# Editing an antibody Fv against a DUF4258 domain-containing protein

A tryptophan on a helix marked this site on a bacterial DUF4258 domain-containing protein. Glutamates followed it along the helix, and a loop of acidic and hydrophobic residues ran just before it. All structures and binding effects described here were predicted by computation, and none was measured.

Target: MQKPVKPAAAAVRPAKTDKPPQPWKPADATDRIRKMARGDFDLLSGLHWEEQLEARNLIVGDLLYLLKNGFVYEPGVKSTRPHLYKYEMEYTTPNSHGRTVRVVLIPCASANTIKIVTIMWRDEAVISGSRR

Starting antibody Fv: VH: EVQLQESGPSLVKPSQTLSLTCSVTGDSVTDGYWSWIRKFPGNKLEYMGYISYDGSTYYHPSLKSRISITRDTSKNQHYLQLSSVTTEDTATYYCANRPAGYWGEGTLVTVSA VL: DIVLTQSPATLSVTPGDSVSLSCRASQSIYFWVHWYQQKSHESPRLLIKYLIQSLSGIPSRFSGSGSGTDFTLSINSVETEDFGMYFCQQTSSLPFTFGGGTKLEIK

Here is the predicted structure of the unmutated complex.
């Protein structure tokens, strides 16, 4: 019987490349993120995005709705994770009262995960604070 | 659809190492996260840990000195080892395809002298 | 560790009744709560993920609600196949933890 052993560090490759590789064109990103969100996937926590939902009187149902029905219009931007890109996905949601929600996210199709980076209103770019 | 099946001995003596195999079909152990959970007599559930798609692991702090979760990607299997068992480790052991996901059938392991 | 307290421990009902099962967390877990059903001699089955998201094939009579620390699994018009154990799980922070369960049994 083969004895279980810890994986050797050399056997673990850097982050898996998606197929097709990222960046995806906006229309492809839209379709792929929607498919992931409708299937068996995991949300990954980022810094403070749970609080960003609450601050805008949005609930997880709004996020899940956006991931299933939203649109990516702009090309993906490199993330700090190898071979993965950030996309902005936008839509109105059940509790947004007609206001467009924007989610910055990093999908990884090979891991079936979506990391949420930022949840914001699309029209919120001039609010006090820093960048954006 | 993903299917998971636990296998291993049903009886283990105190101080021995419990070794279980999770065989996966319908998905690859190189994708996502792969969990071990156990259910004690009296219906208490404990999340034991996971191995992720990149081989990194997480272990429950109370088990960290005794637990190892590994995988064999060529066999599409992942494994649980729990060393130095006592009768308090008697439980039904399950593997699952995510931290919150689909579970295997489970296998009862009794630790008894 | 985040403690999840489920109540009641046992709930006896007649088929056709509508019921609510409670899960309370010792600190905010936002929406990182999941619900499982475990029937006799079966493994747990995930019913609802992320507070409200029903899994494929789950009857519409099952729904999740709540926020922060107080969560509810609702079963509208219990059917005979629904009797068994129900567990909540949090994945807000490690270690992930489960509630003690609620047994739904026939009156």

Residues were numbered sequentially along each chain, without an antibody numbering scheme. Antibody residues are labelled heavy-chain or light-chain. Each mutant was built on and compared with the template, the best design up to that point.

Mutant 1. Light-chain Y50S replaced a CDR-L2 tyrosine that lay against target loop residue L43 and hydrogen-bonded to its backbone. The modelled interaction got much weaker, and the edit was dropped. No reliable bound arrangement emerged. Serine kept a hydroxyl, but was probably too short to reach the backbone or cover the leucine.

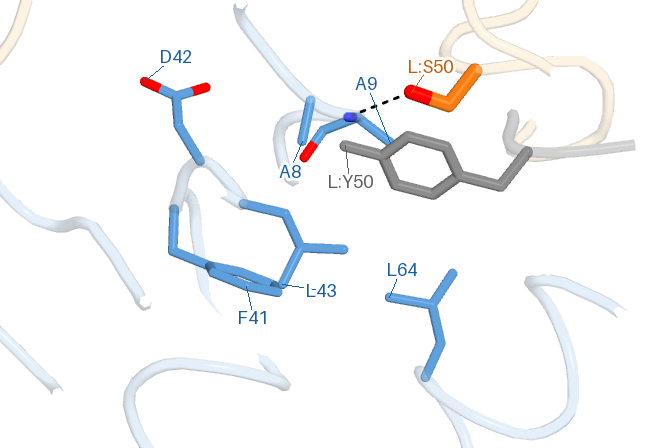
Light-chain Y50S, with the old side chain in gray, the new one in orange and target residues including F41, D42 and L43 in blue. Dashes in these pictures mark polar contacts in a single prediction; only those that persist from model to model count as bonds in the text.

Mutant 2. Heavy-chain R98Q changed a CDR-H3 arginine that rested along target D40, F41 and D42, forming salt bridges with the aspartates and a hydrogen bond to the D40 backbone. The edit was predicted to be deleterious and was not kept. The antibody could not be placed with confidence. Glutamine offered hydrogen bonds but no positive charge, which this acidic stretch probably required.

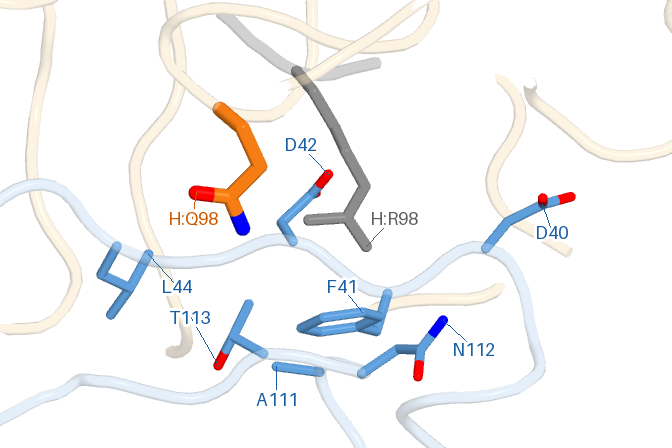
Heavy-chain R98Q beside target D40, F41 and D42.

Mutant 3. Heavy-chain D31S + light-chain S54L altered a CDR-H1 aspartate that touched target S110 and a CDR-L2 serine with no lasting target contact. The pair was predicted to be neutral, so the template stood. The new serine hydrogen-bonded to the backbone of target S110, while the leucine found no steady partner. Trading one small contact for another may have changed little, although the edits were not tested separately.

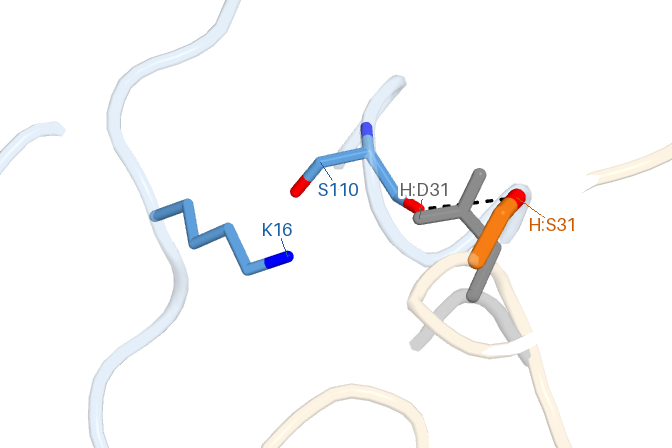
Heavy-chain D31S with target K16 and S110.

Mutant 4. Heavy-chain Y53R exchanged a CDR-H2 tyrosine that hydrogen-bonded to target R81 and leaned on target A111. The modelled interaction became far weaker, and the tyrosine was retained. There was no dependable complex to inspect. An arginine near target R81 would have brought like charges together, and losing the ring probably added to the cost.

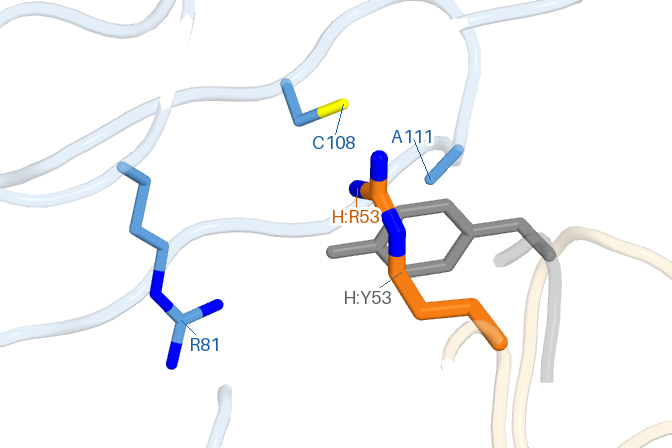
Heavy-chain Y53R near target R81, C108 and A111.

Mutant 5. Heavy-chain D31S+Y33F edited CDR-H1, where the aspartate touched target S110 and the tyrosine only grazed target D42, L44 and T113. The modelled interaction got stronger, and both edits entered the template. The antibody shifted on the target, with the serine hydrogen-bonding to the S110 backbone and the phenylalanine settling against L44. Removing the hydroxyl plausibly suited that hydrophobic neighbor. The neutral prediction for mutant 3 pointed toward Y33F, but that edit was never tried alone.

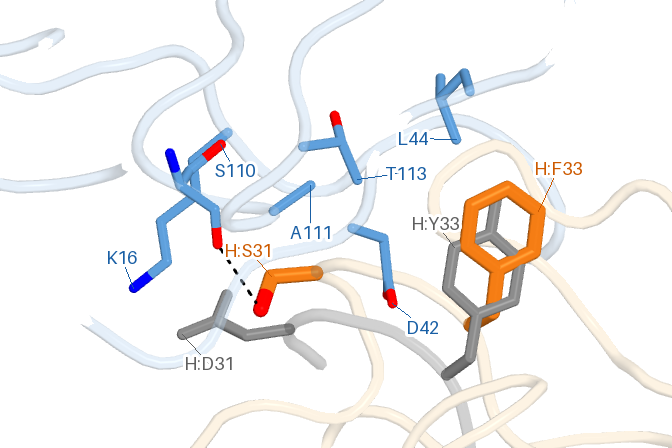
Heavy-chain D31S+Y33F with target D42, L44, S110 and T113.

Mutant 6. Heavy-chain R98I replaced the arginine that still lay along target D40, F41 and D42 and paired with the aspartates. It was predicted to be strongly deleterious and was discarded. No trustworthy binding geometry was found. Like glutamine, isoleucine removed the charge, and its branched, nonpolar side chain probably suited the carboxylates even less.

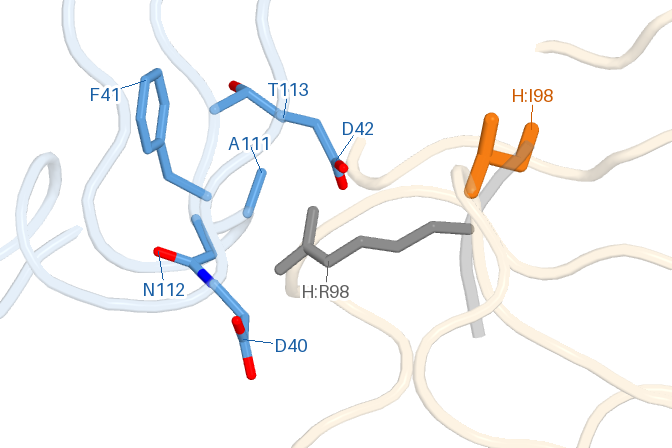
Heavy-chain R98I alongside target D40, F41 and D42.

Mutant 7. Light-chain K49F altered a framework lysine that formed salt bridges with target D40 and D42 and a hydrogen bond to the target F41 backbone. The modelled interaction got much weaker, leaving the template unchanged. The mutant's position on the target was uncertain. Phenylalanine could supply none of those polar interactions, which suggested that this framework residue was a working part of the binding surface.

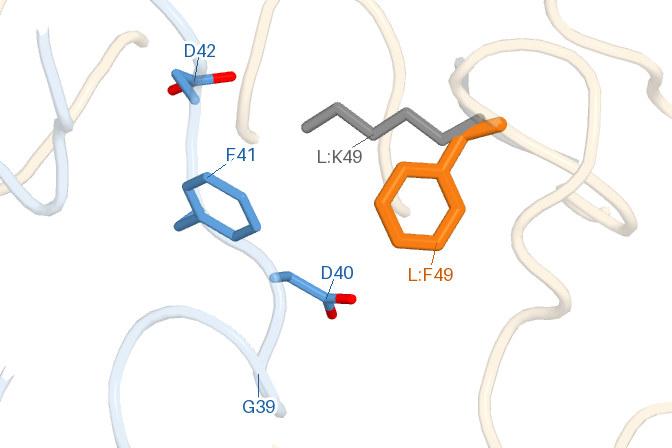
Light-chain K49F next to target G39, D40, F41 and D42.

Mutant 8. Light-chain S92R lengthened a CDR-L3 residue that had made no persistent contact with the target. The edit was predicted to be beneficial and was carried forward. The arginine hydrogen-bonded to target S45 and formed a salt bridge with target E50, while light-chain W32 traded packing against target E50 for target L44. A long, positive side chain apparently reached an acidic partner beyond the range of serine.

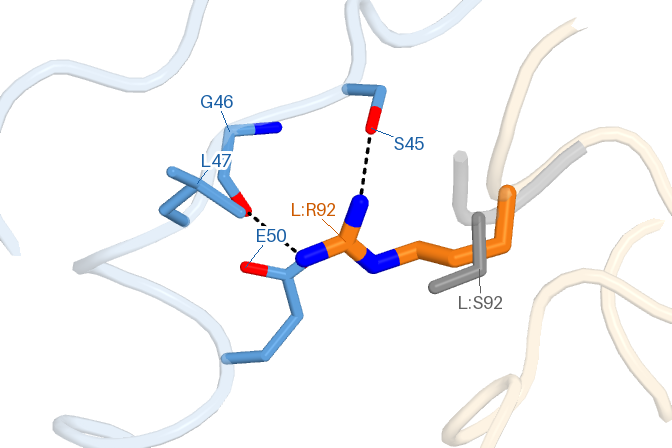
Light-chain S92R with target S45, G46, L47 and E50.

Mutant 9. Light-chain Y30D replaced a CDR-L1 tyrosine lying across E50 and E54 on the target helix. A far weaker modelled interaction followed, and the edit was rejected. No convincing complex was obtained. Aspartate removed a broad packing surface and was probably repelled by the glutamates as well.

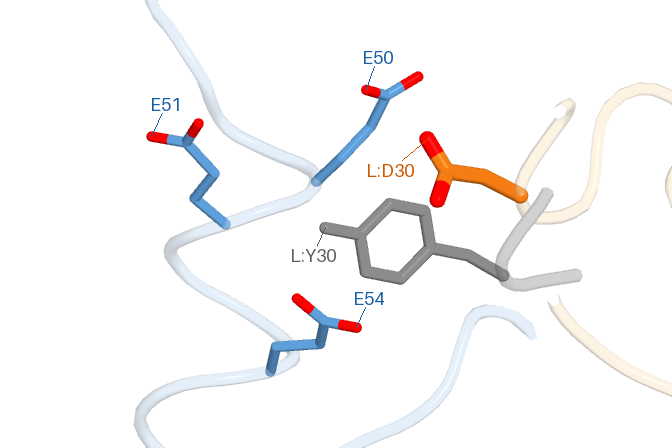
Light-chain Y30D beside target E50, E51 and E54.

Mutant 10. Heavy-chain S31Y + light-chain W32Y changed the first CDR of each chain. The serine had hydrogen-bonded to target N112 and the S110 backbone. The tryptophan had nestled against target L43, L44, S45 and W49 and hydrogen-bonded to E50. Together the edits were predicted to be neutral, and neither was kept. Heavy-chain Y31 rested on target S110, while light-chain Y32 contacted target L44, S45 and E50, hydrogen-bonding to E50 and the L44 backbone. Among other rearrangements, heavy-chain Y53 gained contact with target S110, and heavy-chain G32 lost a backbone hydrogen bond to target A111. Gains and losses may have cancelled.

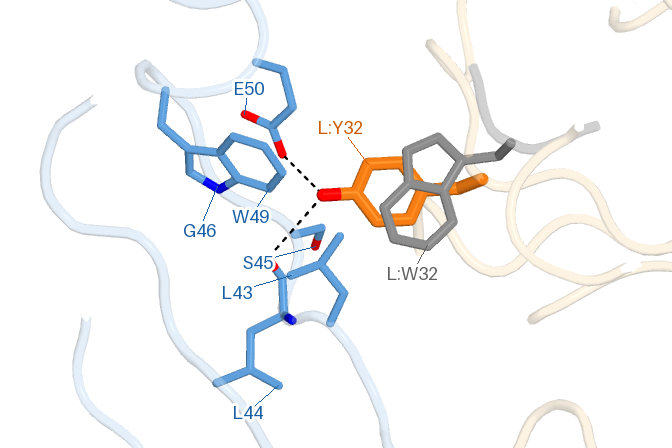
Light-chain W32Y among target L43, L44, S45, W49 and E50.

Mutant 11. Light-chain W32R replaced the same tryptophan, which spanned the target's L43 to S45 loop segment and helical W49 and E50. The modelled interaction got much weaker, so the tryptophan stayed. Arginine formed a salt bridge with target E50 and hydrogen bonds to the L43 and L44 backbone, but the ring's packing disappeared, as did CDR-H1 hydrogen bonds to target A111 and N112. New polar contacts apparently could not substitute for an aromatic surface here.

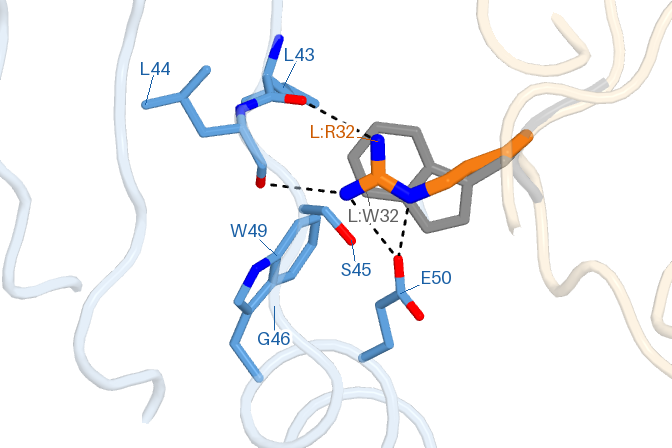
Light-chain W32R among target L43, L44, S45, W49 and E50.

Mutant 12. Light-chain Y50D revisited the tyrosine that packed against target L43 and bonded to its backbone. This edit was predicted to be highly deleterious and was set aside. Aspartate only brushed target L43 and V60, and heavy-chain G32 lost its backbone bond to target A111. As with serine, a short polar side chain seemed unable to match tyrosine's reach and hydrophobic surface.

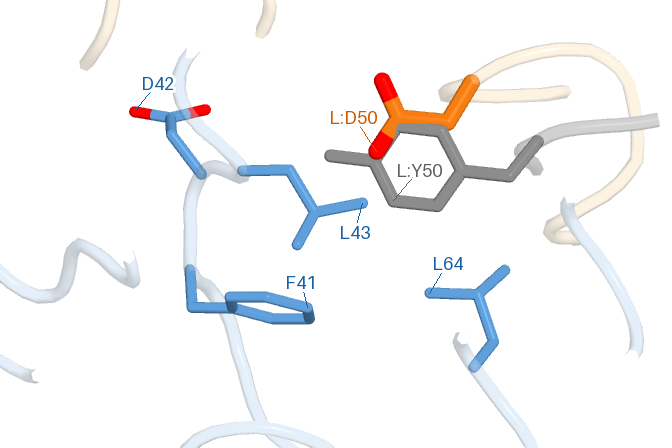
Light-chain Y50D near target F41, D42, L43 and L64.

Mutant 13. Light-chain Q53E put a charge on a CDR-L2 residue that had rested against target L64. The modelled interaction became stronger, and this mutant became the template. Glutamate formed a salt bridge with helical target K68, although light-chain K49 lost its bridge to target D40. Since the side chain hardly changed in size, the new charge pairing was the likely source of the gain.

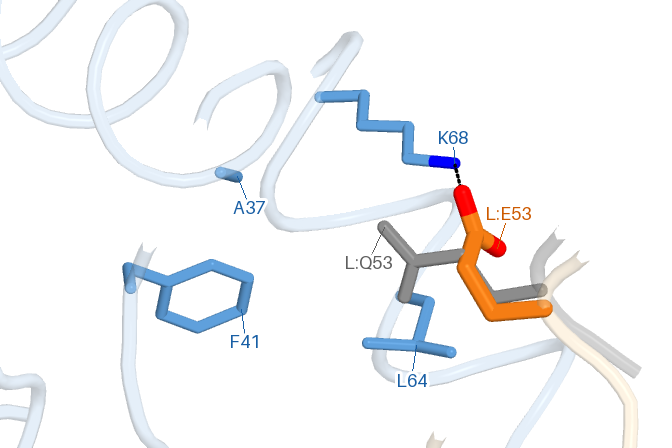
Light-chain Q53E with target A37, F41, L64 and K68.

Mutant 14. Heavy-chain R98G removed the side chain that ran along target D40 to D42, bonding to the D40 backbone and pairing with D42. The modelled interaction got weaker, and the template was kept. Glycine scarcely reached target D42, though heavy-chain P99 now touched that residue and light-chain K49 regained its bridge to target D40. These contacts may have softened the loss of the arginine without making up for it.

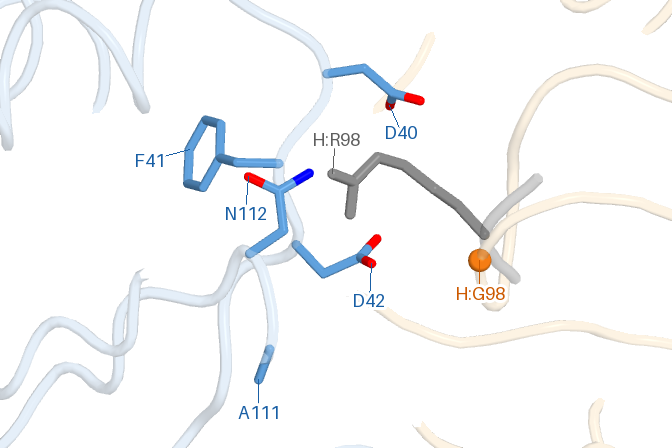
Heavy-chain R98G beside target D40, F41 and D42.

Mutant 15. Light-chain F31Y added a hydroxyl to a CDR-L1 ring seated against target W49, E50 and V60. The edit was predicted to be strongly deleterious and was not adopted. The antibody shifted, and the tyrosine touched target L53 and V60 but no longer W49 or E50. Light-chain K49 recovered its bridge to target D40. The largely hydrophobic pocket probably lacked room or a polar partner for the hydroxyl.

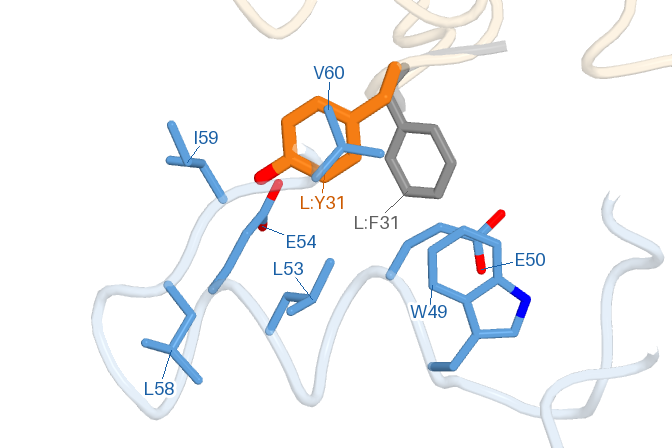
Light-chain F31Y with target W49, E50, L53 and V60.

The best design overall was mutant 13, carrying heavy-chain D31S+Y33F and light-chain Q53E+S92R. Its modelled interaction was much stronger than that of the starting antibody, although its interface was predicted with only moderate confidence.

Final design: VH: EVQLQESGPSLVKPSQTLSLTCSVTGDSVTSGFWSWIRKFPGNKLEYMGYISYDGSTYYHPSLKSRISITRDTSKNQHYLQLSSVTTEDTATYYCANRPAGYWGEGTLVTVSA VL: DIVLTQSPATLSVTPGDSVSLSCRASQSIYFWVHWYQQKSHESPRLLIKYLIESLSGIPSRFSGSGSGTDFTLSINSVETEDFGMYFCQQTRSLPFTFGGGTKLEIK

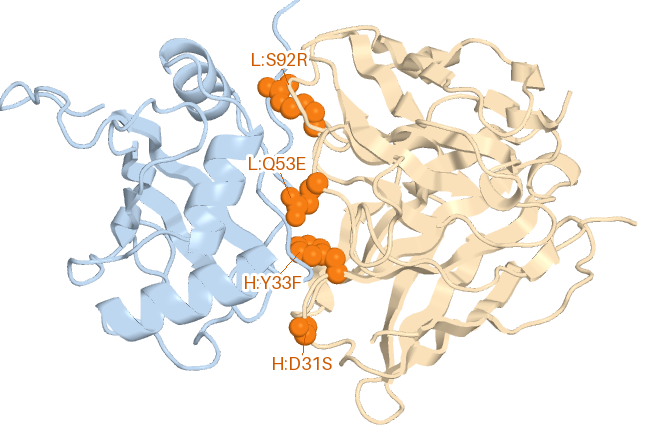
The whole final complex, with the target in pale blue, the antibody in pale orange and side chains that differ from the start as orange spheres.

The predictions favored an aromatic center flanked by matched charges. Light-chain F31, W32 and Y50 covered the patch around target L43, W49 and V60, while light-chain Y30 lay over the helical glutamates and heavy-chain Y53 met target A111. Positive side chains were preferred at heavy-chain 98 and light-chain 49, facing target D40 to D42, and at light-chain 92, facing target E50. A negative one suited light-chain 53, opposite target K68. Serine and phenylalanine were favored together at heavy-chain 31 and 33, though position 31 appeared tolerant.

The predictions disfavored replacing the contact rings with small or charged residues, removing positive charge beside the acidic loop, and placing like charges together. A ring hydroxyl depended on its surroundings: one was dispensable at heavy-chain 33, while adding one at light-chain 31 was costly. New salt bridges were predicted to help where they came from lightly engaged positions and left the aromatic residues in place.